Interviewer: The target is a CYTH domain-containing protein from Oscillospiraceae.

Target sequence: MSNNNLEIERKYLIKMPDMEELRKTENYDWSEIEQVYVNDTMDGMFGRIRKRGENGVYKYYKTFKKDVTAVTRVEIESEISEKEYTDLKKHCREGFGVIEKTRHVFDYKGLTFELDIFPFWNDKAFLEAEVSSEDTEIPIPDFIEVIKEVTEDISYRNSALAVWVFENTDH

Starting nanobody: QVQLQESGGGLVQPGGSLRLSCAASGSSIIFYSMGWYRQPPGKQREWVATIYRSGGARYADSVKGRFAISRDNAKNTVYLQMNDLKPEDTAVYYCNAREGRPKSWGQGTQVTVSS

Computed backbone of the complex, before any changes:
Amino acid sequence: MSNNNLEIERKYLIKMPDMEELRKTENYDWSEIEQVYVNDTMDGMFGRIRKRGENGVYKYYKTFKKDVTAVTRVEIESEISEKEYTDLKKHCREGFGVIEKTRHVFDYKGLTFELDIFPFWNDKAFLEAEVSSEDTEIPIPDFIEVIKEVTEDISYRNSALAVWVFENTDH
Amino acid sequence: QVQLQESGGGLVQPGGSLRLSCAASGSSIIFYSMGWYRQPPGKQREWVATIYRSGGARYADSVKGRFAISRDNAKNTVYLQMNDLKPEDTAVYYCNAREGRPKSWGQGTQVTVSS
């Protein structure tokens, strides 16, 4: 049975935060993420695979996502083996680059935030919060400077970023 | 996918000690940052401690110096050693496995600190 879950997320483009302040946040954690778009589909949903962890200890996932609205999506994720990940990676979706990032997670005022840092950006990052409704007010810690909310801007979705990576790398 | 079962709660006098255990099944804890949260009577659940995959630990200010979180990856178990317990430590204690966001929660174990 698929794990069909609706997610409501708010997304912000932020200036690169002070990493010392970030590490002091409540329940702070981080991981390395590699994400690859693949040719697999499920019920019209685009497939991607993800490697997450640090220091040689990784878990591997296959994820299917479909947008319902600008802020709401269906996401189904299942764990896969390292072998399965390696095999699927050989069949990358053409036109999409491999995304590498570090994801920094923390709690603030009852919400959990995900802050993603990419090697191709040294001055900015993404901040995401999953919320219970589209109208939820999102408190942002003082040390984080928001450039703009990009929740409804499709050019800032991870898939658009992967296309950009493909177009802007020689690898 | 990872299932968690807490144990070790009970009634203790102020100044006493308890050791909570969190046994995991369905997945190895080596993949997770593991944590303890607590919910005092009539209050919201609050973070207590986290032990990272590397073995480093962090604590809420209210428990720093009194509580110690540890992990035994071979036994697939996380512990919370609670010393110098105070009435304000009374709560249901929950174990949590995190992979970024919280991935799995236990059902909780009651700790009551009362004279």
């Amino acid at each position: 049975m698929s794990n069909n879950n609706l997610e409501i997320e708010r997304k912000y483009l932020i200036k690169m935060p002070d990493m010392e302040e970030l590490r002091k946040t409540e329940n702070y954690d981080w991981s390395e993420i590699e994400q690859v778009y693949v040719n697999d589909t499920m019920d019209g949903m685009f497939g991607r695979i993800r490697k997450r962890g640090e220091n040689g200890v990784y878990k591997y996932y296959k994820t299917f996502k479909k947008d319902v609205t600008a802020v709401t999506r269906v996401e189904i994720e299942s764990e896969i083996s390292e072998k399965e990940y390696t095999d699927l990676k050989k069949h990358c979706r053409e036109g999409f680059g491999v995304i590498e990032k570090t994801r920094h997670v923390f709690d603030y005022k009852g919400l959990t935030f995900e802050l993603d840092i990419f090697p191709f950006w040294n001055d900015k990052a993404f901040l995401e919060a999953e919320v219970s409704s589209e109208d939820t007010e999102i408190p942002i810690p003082d040390f984080i400077e928001v450039i703009k909310e990009v929740t409804e801007d499709i050019s800032y979705r991870n898939s658009a970023l992967a296309v950009w990576v493909f177009e802007n790398t020689d690898h | 996918q990872v299932q968690l079962q807490e144990s070790g709660g009970g009634l203790v006098q102020p100044g006493g000690s308890l050791r909570l255990s969190c046994a995991a099944s369905g997945s190895s804890i080596i993949f997770y940052s593991m944590g303890w949260y607590r919910q005092p009577p009539g209050k919201q659940r609050e973070w207590v401690a986290t032990i990272y995959r590397s073995g480093g630990a962090r604590y809420a200010d209210s428990v720093k110096g009194r509580f110690a979180i540890s992990r035994d990856n071979a036994k697939n178990t996380v512990y919370l050693q609670m010393n110098d317990l105070k009435p304000e430590d009374t709560a249901v204690y929950y174990c949590n496995a995190r992979e970024g966001r919280p991935k799995s929660w236990g059902q909780g174990t009651q700790v009551t600190v009362s004279s």

Designer: All structures and binding effects here are computed predictions, not experimental findings.

Interviewer: What does S54K+R98W do?

Designer: Predicted binding is sharply reduced, so we keep the starting design. The binder's S54, in CDR2, has no lasting contact, but R98, in CDR3, lies against target N27 and hydrogen-bonds to its backbone and side chain. Bulky tryptophan may be unable to reproduce those bonds, though the variant cannot be placed reliably enough to tell.

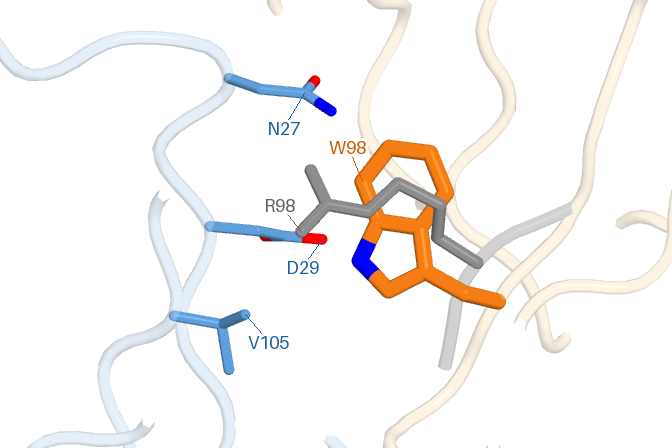
R98W, overlaid on the parent's pose near target N27, D29 and V105, with the old side chain gray, the new one orange and target residues blue. Throughout, dashed lines are the polar contacts of just the one model drawn; only those that persist from model to model count as bonds in the text.

Interviewer: How about R58Y+E99M?

Designer: It is a far poorer predicted binder and is dropped. In the parent, CDR2's R58 hydrogen-bonds to the target backbone at R23, K24 and T25, while CDR3's E99 bonds to target Y61 and, through its backbone, target R52. Methionine cannot match glutamate's polar bonding, but the variant's position is uncertain and either mutation could be responsible.

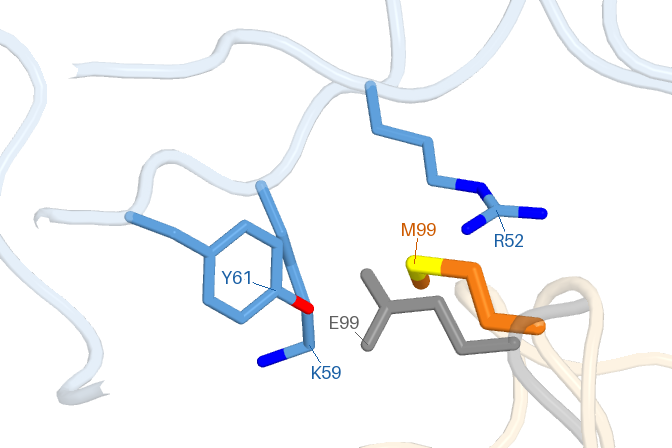
E99M beside target R52, K59 and Y61.

Interviewer: And R58T+E99M?

Designer: Predicted affinity falls, and the parent stays. Again no dependable binding arrangement emerges. Threonine is probably too short to reach the target backbone as arginine does. Both variants remove the binder's R58 and E99 together, however, so their separate contributions remain unknown.

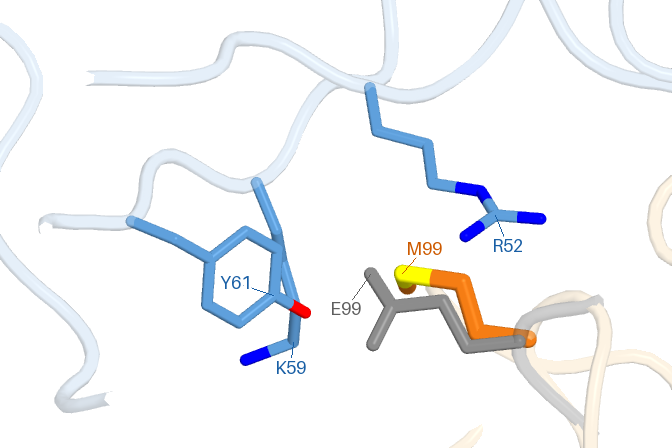
E99M in this variant, with target R52, K59 and Y61.

Interviewer: What happens with Y52R+S54D?

Designer: Predicted binding is improved, and this becomes the parent. In CDR2, Y52 rests on target Y28 and D29 and bonds to the Y28 backbone. Arginine instead forms salt bridges with target D29 and E54, lies against W30 and bonds to its backbone. A positive charge plausibly suits this acidic patch. The binder's new D54 looks less helpful, since it sits near the like-charged target E54. Elsewhere, binder R101 gains a salt bridge to target E9.

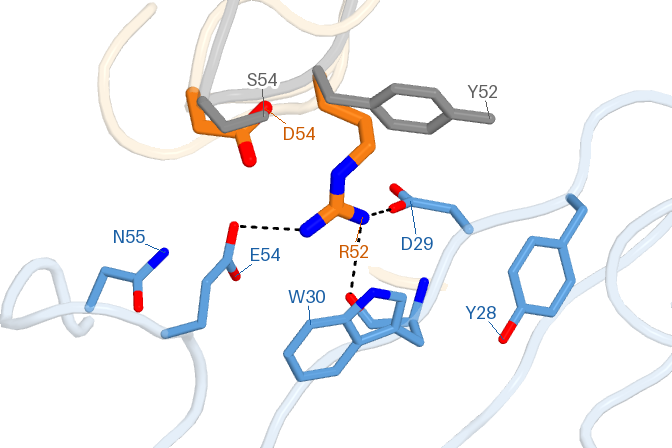
Y52R+S54D among target Y28, D29, W30, E54 and N55.

Interviewer: From there, what about F31Y+R53Q?

Designer: It is predicted to bind better, so both mutations carry forward. At CDR1 position 31, tyrosine covers target V57, Y58 and K59 just as phenylalanine does. In CDR2, Q53 rests against target E54, giving up arginine's salt bridge there and its bond to the W30 backbone. Binder Y32 and R101 gain packing on target K59 and T112 respectively, while binder E99 loses packing. These mixed changes do not clearly explain the gain.

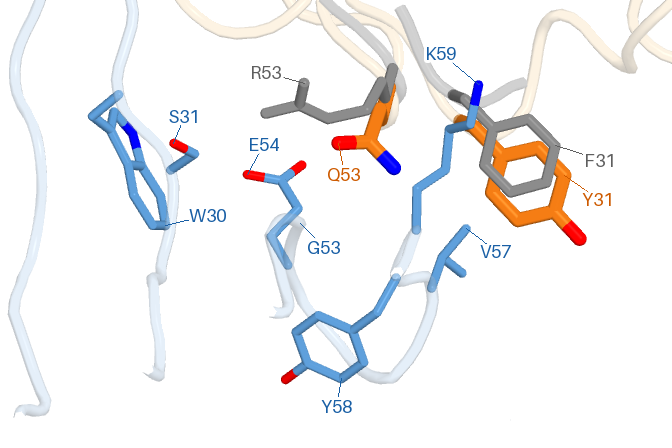
F31Y+R53Q with target W30, E54, V57, Y58 and K59.

Interviewer: How does D54N+K103Y fare?

Designer: Predicted binding is reduced, and neither is kept. Asparagine removes the like-charge pairing with target E54 but only grazes E54 and N55. In CDR3, K103 loses its salt bridge to target E77, and tyrosine finds no regular partner. That loss, with binder Q53 slipping off target E54, may outweigh any relief from repulsion.

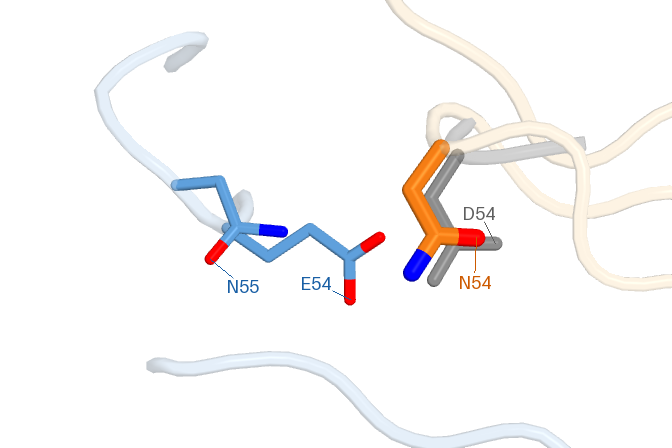
D54N next to target E54 and N55.

Interviewer: What comes of R98N+E99Y?

Designer: Predicted affinity falls steeply, so the parent stands. The binder's R98 bonds to target N27 and leans on D29, whereas the shorter asparagine hardly reaches N27. Tyrosine at 99 contacts target R52 but lacks glutamate's hydrogen bond to Y61. New bonds appear elsewhere, but apparently cannot make up for these CDR3 losses.

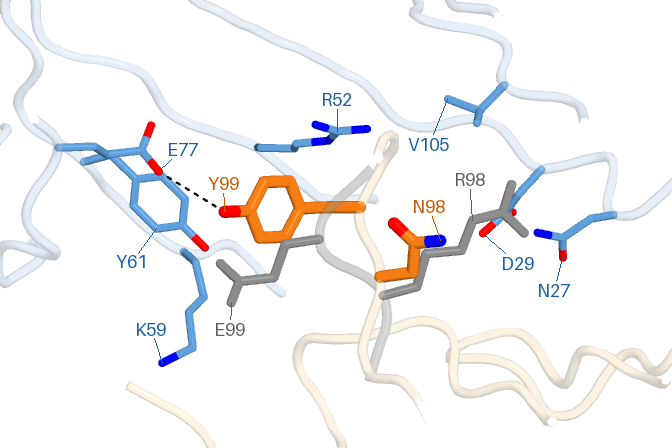
R98N+E99Y near target N27, D29, R52 and Y61.

Interviewer: And T50N+R58N?

Designer: This is a better predicted binder and becomes the parent. Within CDR2, T50 hydrogen-bonds to target N27, while N50 packs against it and bonds to the backbone of target Y28. N58 keeps arginine's bond to the target R23 backbone, though not its packing on Y28. Binder R52 now settles against target Y28 and D29. Compact amides may fit this exposed backbone well, but neither mutation can be credited alone.

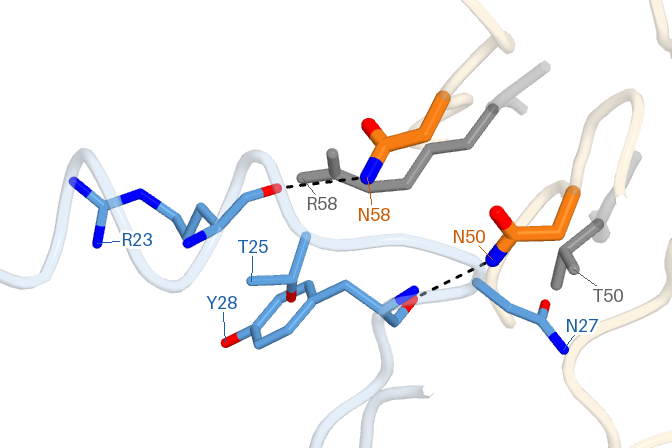
T50N+R58N along target R23, T25, N27 and Y28.

Interviewer: What is the effect of Y31V+S33T?

Designer: It is predicted to bind worse and is set aside. In CDR1, valine still touches target V57, Y58 and K59, and threonine adds a hydrogen bond to target D29, which serine simply rests against. However, binder Y32 loses its bond to target K59, and binder N50 and R52 lose some packing. Valine may also cover its patch less fully than an aromatic ring.

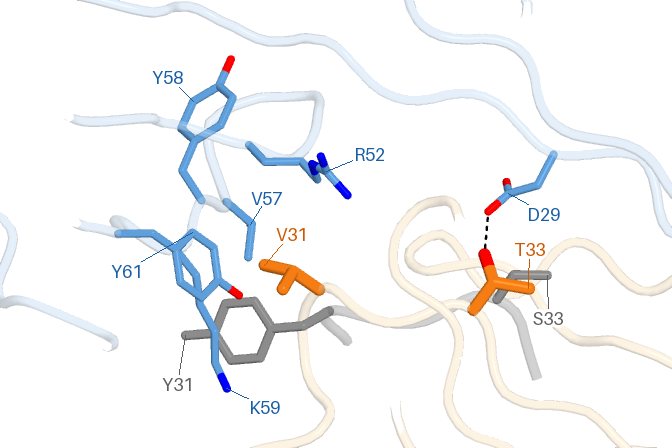
Y31V+S33T facing target D29, V57, Y58 and K59.

Interviewer: How about R52D+E99L?

Designer: Predicted binding is greatly reduced, and we stay with the parent. The variant has no trustworthy placement, but the parent suggests why. Aspartate would put a negative charge where binder R52 meets target Y28 and the acidic D29. Leucine could make neither E99's salt bridge to target K59 nor its hydrogen bond to Y61.

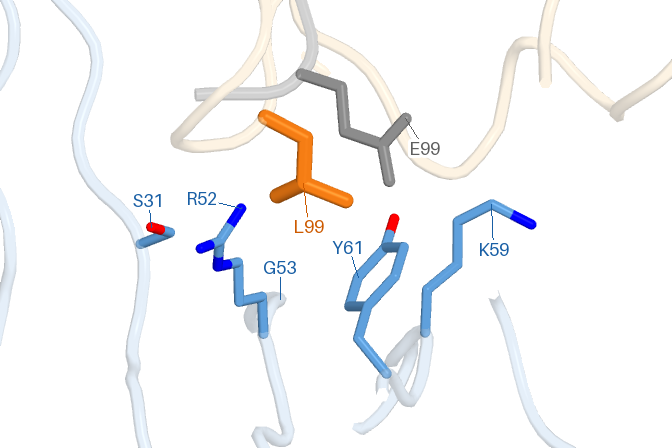
E99L with target R52, K59 and Y61.

Interviewer: What does R52H+R101K give?

Designer: Predicted binding is essentially unchanged, so the parent remains. Histidine replaces arginine's packing on target Y28 and D29 with packing on W30 and hydrogen bonds to D29, E54 and the W30 backbone. In CDR3, R101 forms salt bridges with target E9, E114 and E130, while lysine keeps only E130. Either both mutations are tolerated or their effects offset each other.

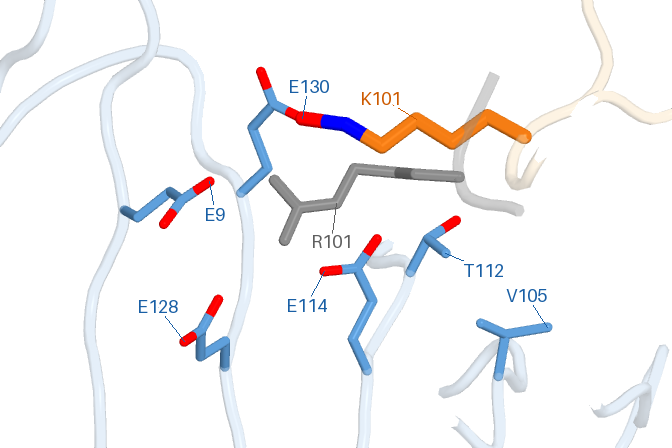
R101K amid target E9, T112, E114 and E130.

Interviewer: And N50Y+G100I?

Designer: It is predicted to bind much worse and is discarded. Binder N50 fits against target N27 and the Y28 backbone, while G100, in CDR3, just brushes target R52 and V105. Larger side chains may crowd these sites, and replacing glycine may restrict the loop's shape. The modelled complex is too uncertain to confirm either idea.

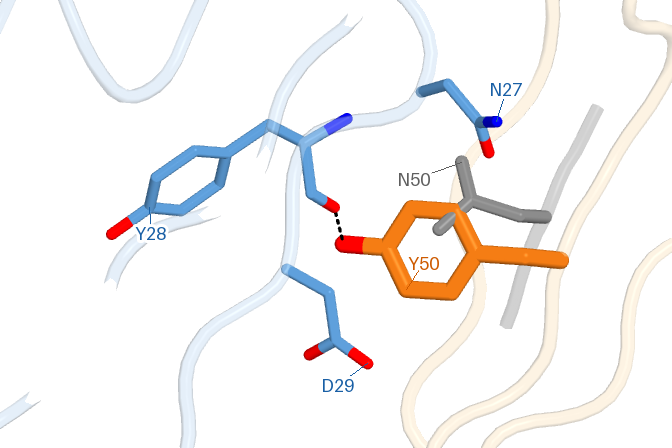
N50Y beside target N27, Y28 and D29.

Interviewer: What about Y31R+R98Y?

Designer: Predicted affinity falls sharply, and the parent is retained. Arginine at 31 keeps target K59 and gains a salt bridge to E79, but leaves V57 and Y58. Tyrosine at 98 bonds to target E114, abandoning arginine's bond to the N27 backbone, packing on V105 and salt bridge to D107. The new polar contacts seem poor substitutes for the old ones.

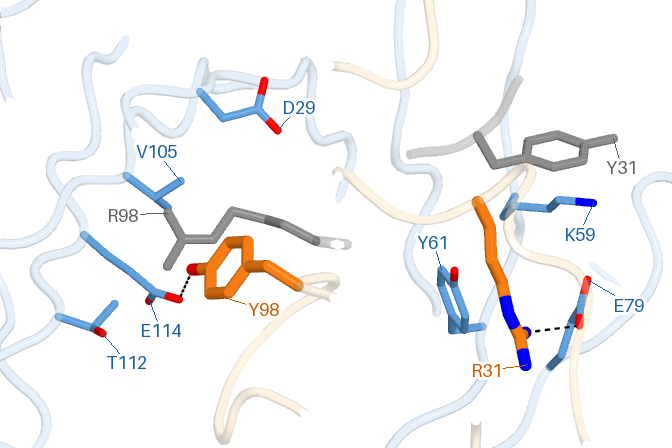
Y31R+R98Y with target K59, E79, V105 and E114.

Interviewer: How does R101K+K103L compare?

Designer: Predicted affinity holds about level, and the variant is not adopted. This time lysine at 101 pairs with target E7, E9, E114 and E130, suggesting that positive charge matters more here than arginine's shape. Leucine at 103 makes no persistent contact, so the salt bridge from the parent's K103 to target D107 appears dispensable in this setting.

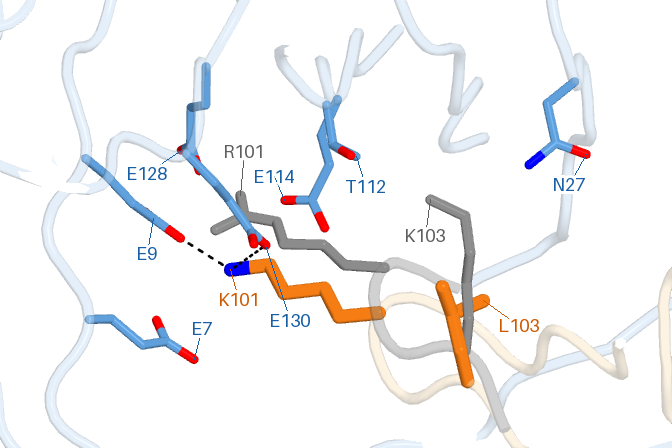
R101K+K103L near target E7, E9, E114 and E130.

Interviewer: What happens with S27T+R98K?

Designer: Predicted binding is about the same, leaving the parent in place. The binder's S27 only skims target K59, and threonine has no stable contact. Lysine at 98 keeps the bond to the target N27 backbone and adds one to its side chain, while losing V105 and D107. A long, positive hydrogen-bond donor seems able to stand in for arginine.

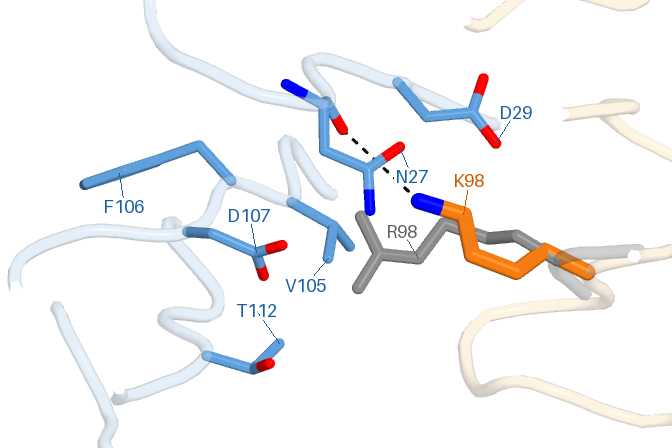
R98K with target N27, D29, V105 and D107.

Interviewer: Which design is best overall?

Designer: The one carrying F31Y+T50N+Y52R+R53Q+S54D+R58N. It is predicted to bind far better than the starting nanobody, with a confidently modelled interface.

Its sequence: QVQLQESGGGLVQPGGSLRLSCAASGSSIIYYSMGWYRQPPGKQREWVANIRQDGGANYADSVKGRFAISRDNAKNTVYLQMNDLKPEDTAVYYCNAREGRPKSWGQGTQVTVSS

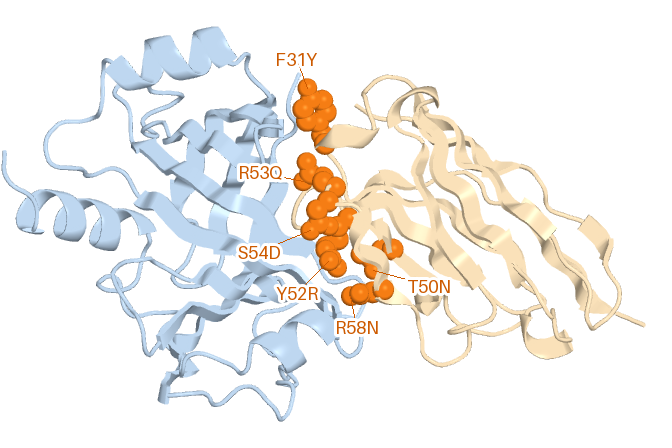
The final complex, with the target pale blue, the binder pale orange and side chains that differ from the start as orange spheres.

Interviewer: So what does this target want from a binder?

Designer: The mutations come in pairs, so preferences at single positions are inferences. In CDR3, the predictions favor arginine or lysine at 98 to bond with target N27, glutamate at 99 for target K59 and Y61, and a positive side chain at 101 for target E9, E114 and E130.

In CDR2, they favor asparagines at 50 and 58 against the target's backbone, and arginine, or perhaps histidine, at 52 beside target D29. Glutamine at 53 and aspartate at 54 are accommodated near target E54. In CDR1, they favor an aromatic ring at 31 over target V57, Y58 and K59. The binder's unmutated framework residues Y37 and W47 also hold target N27.

The predictions argue against a negative charge at binder position 52, extra bulk at 50 and 100 together, uncharged replacements at 98 or 99, and losing the ring at 31.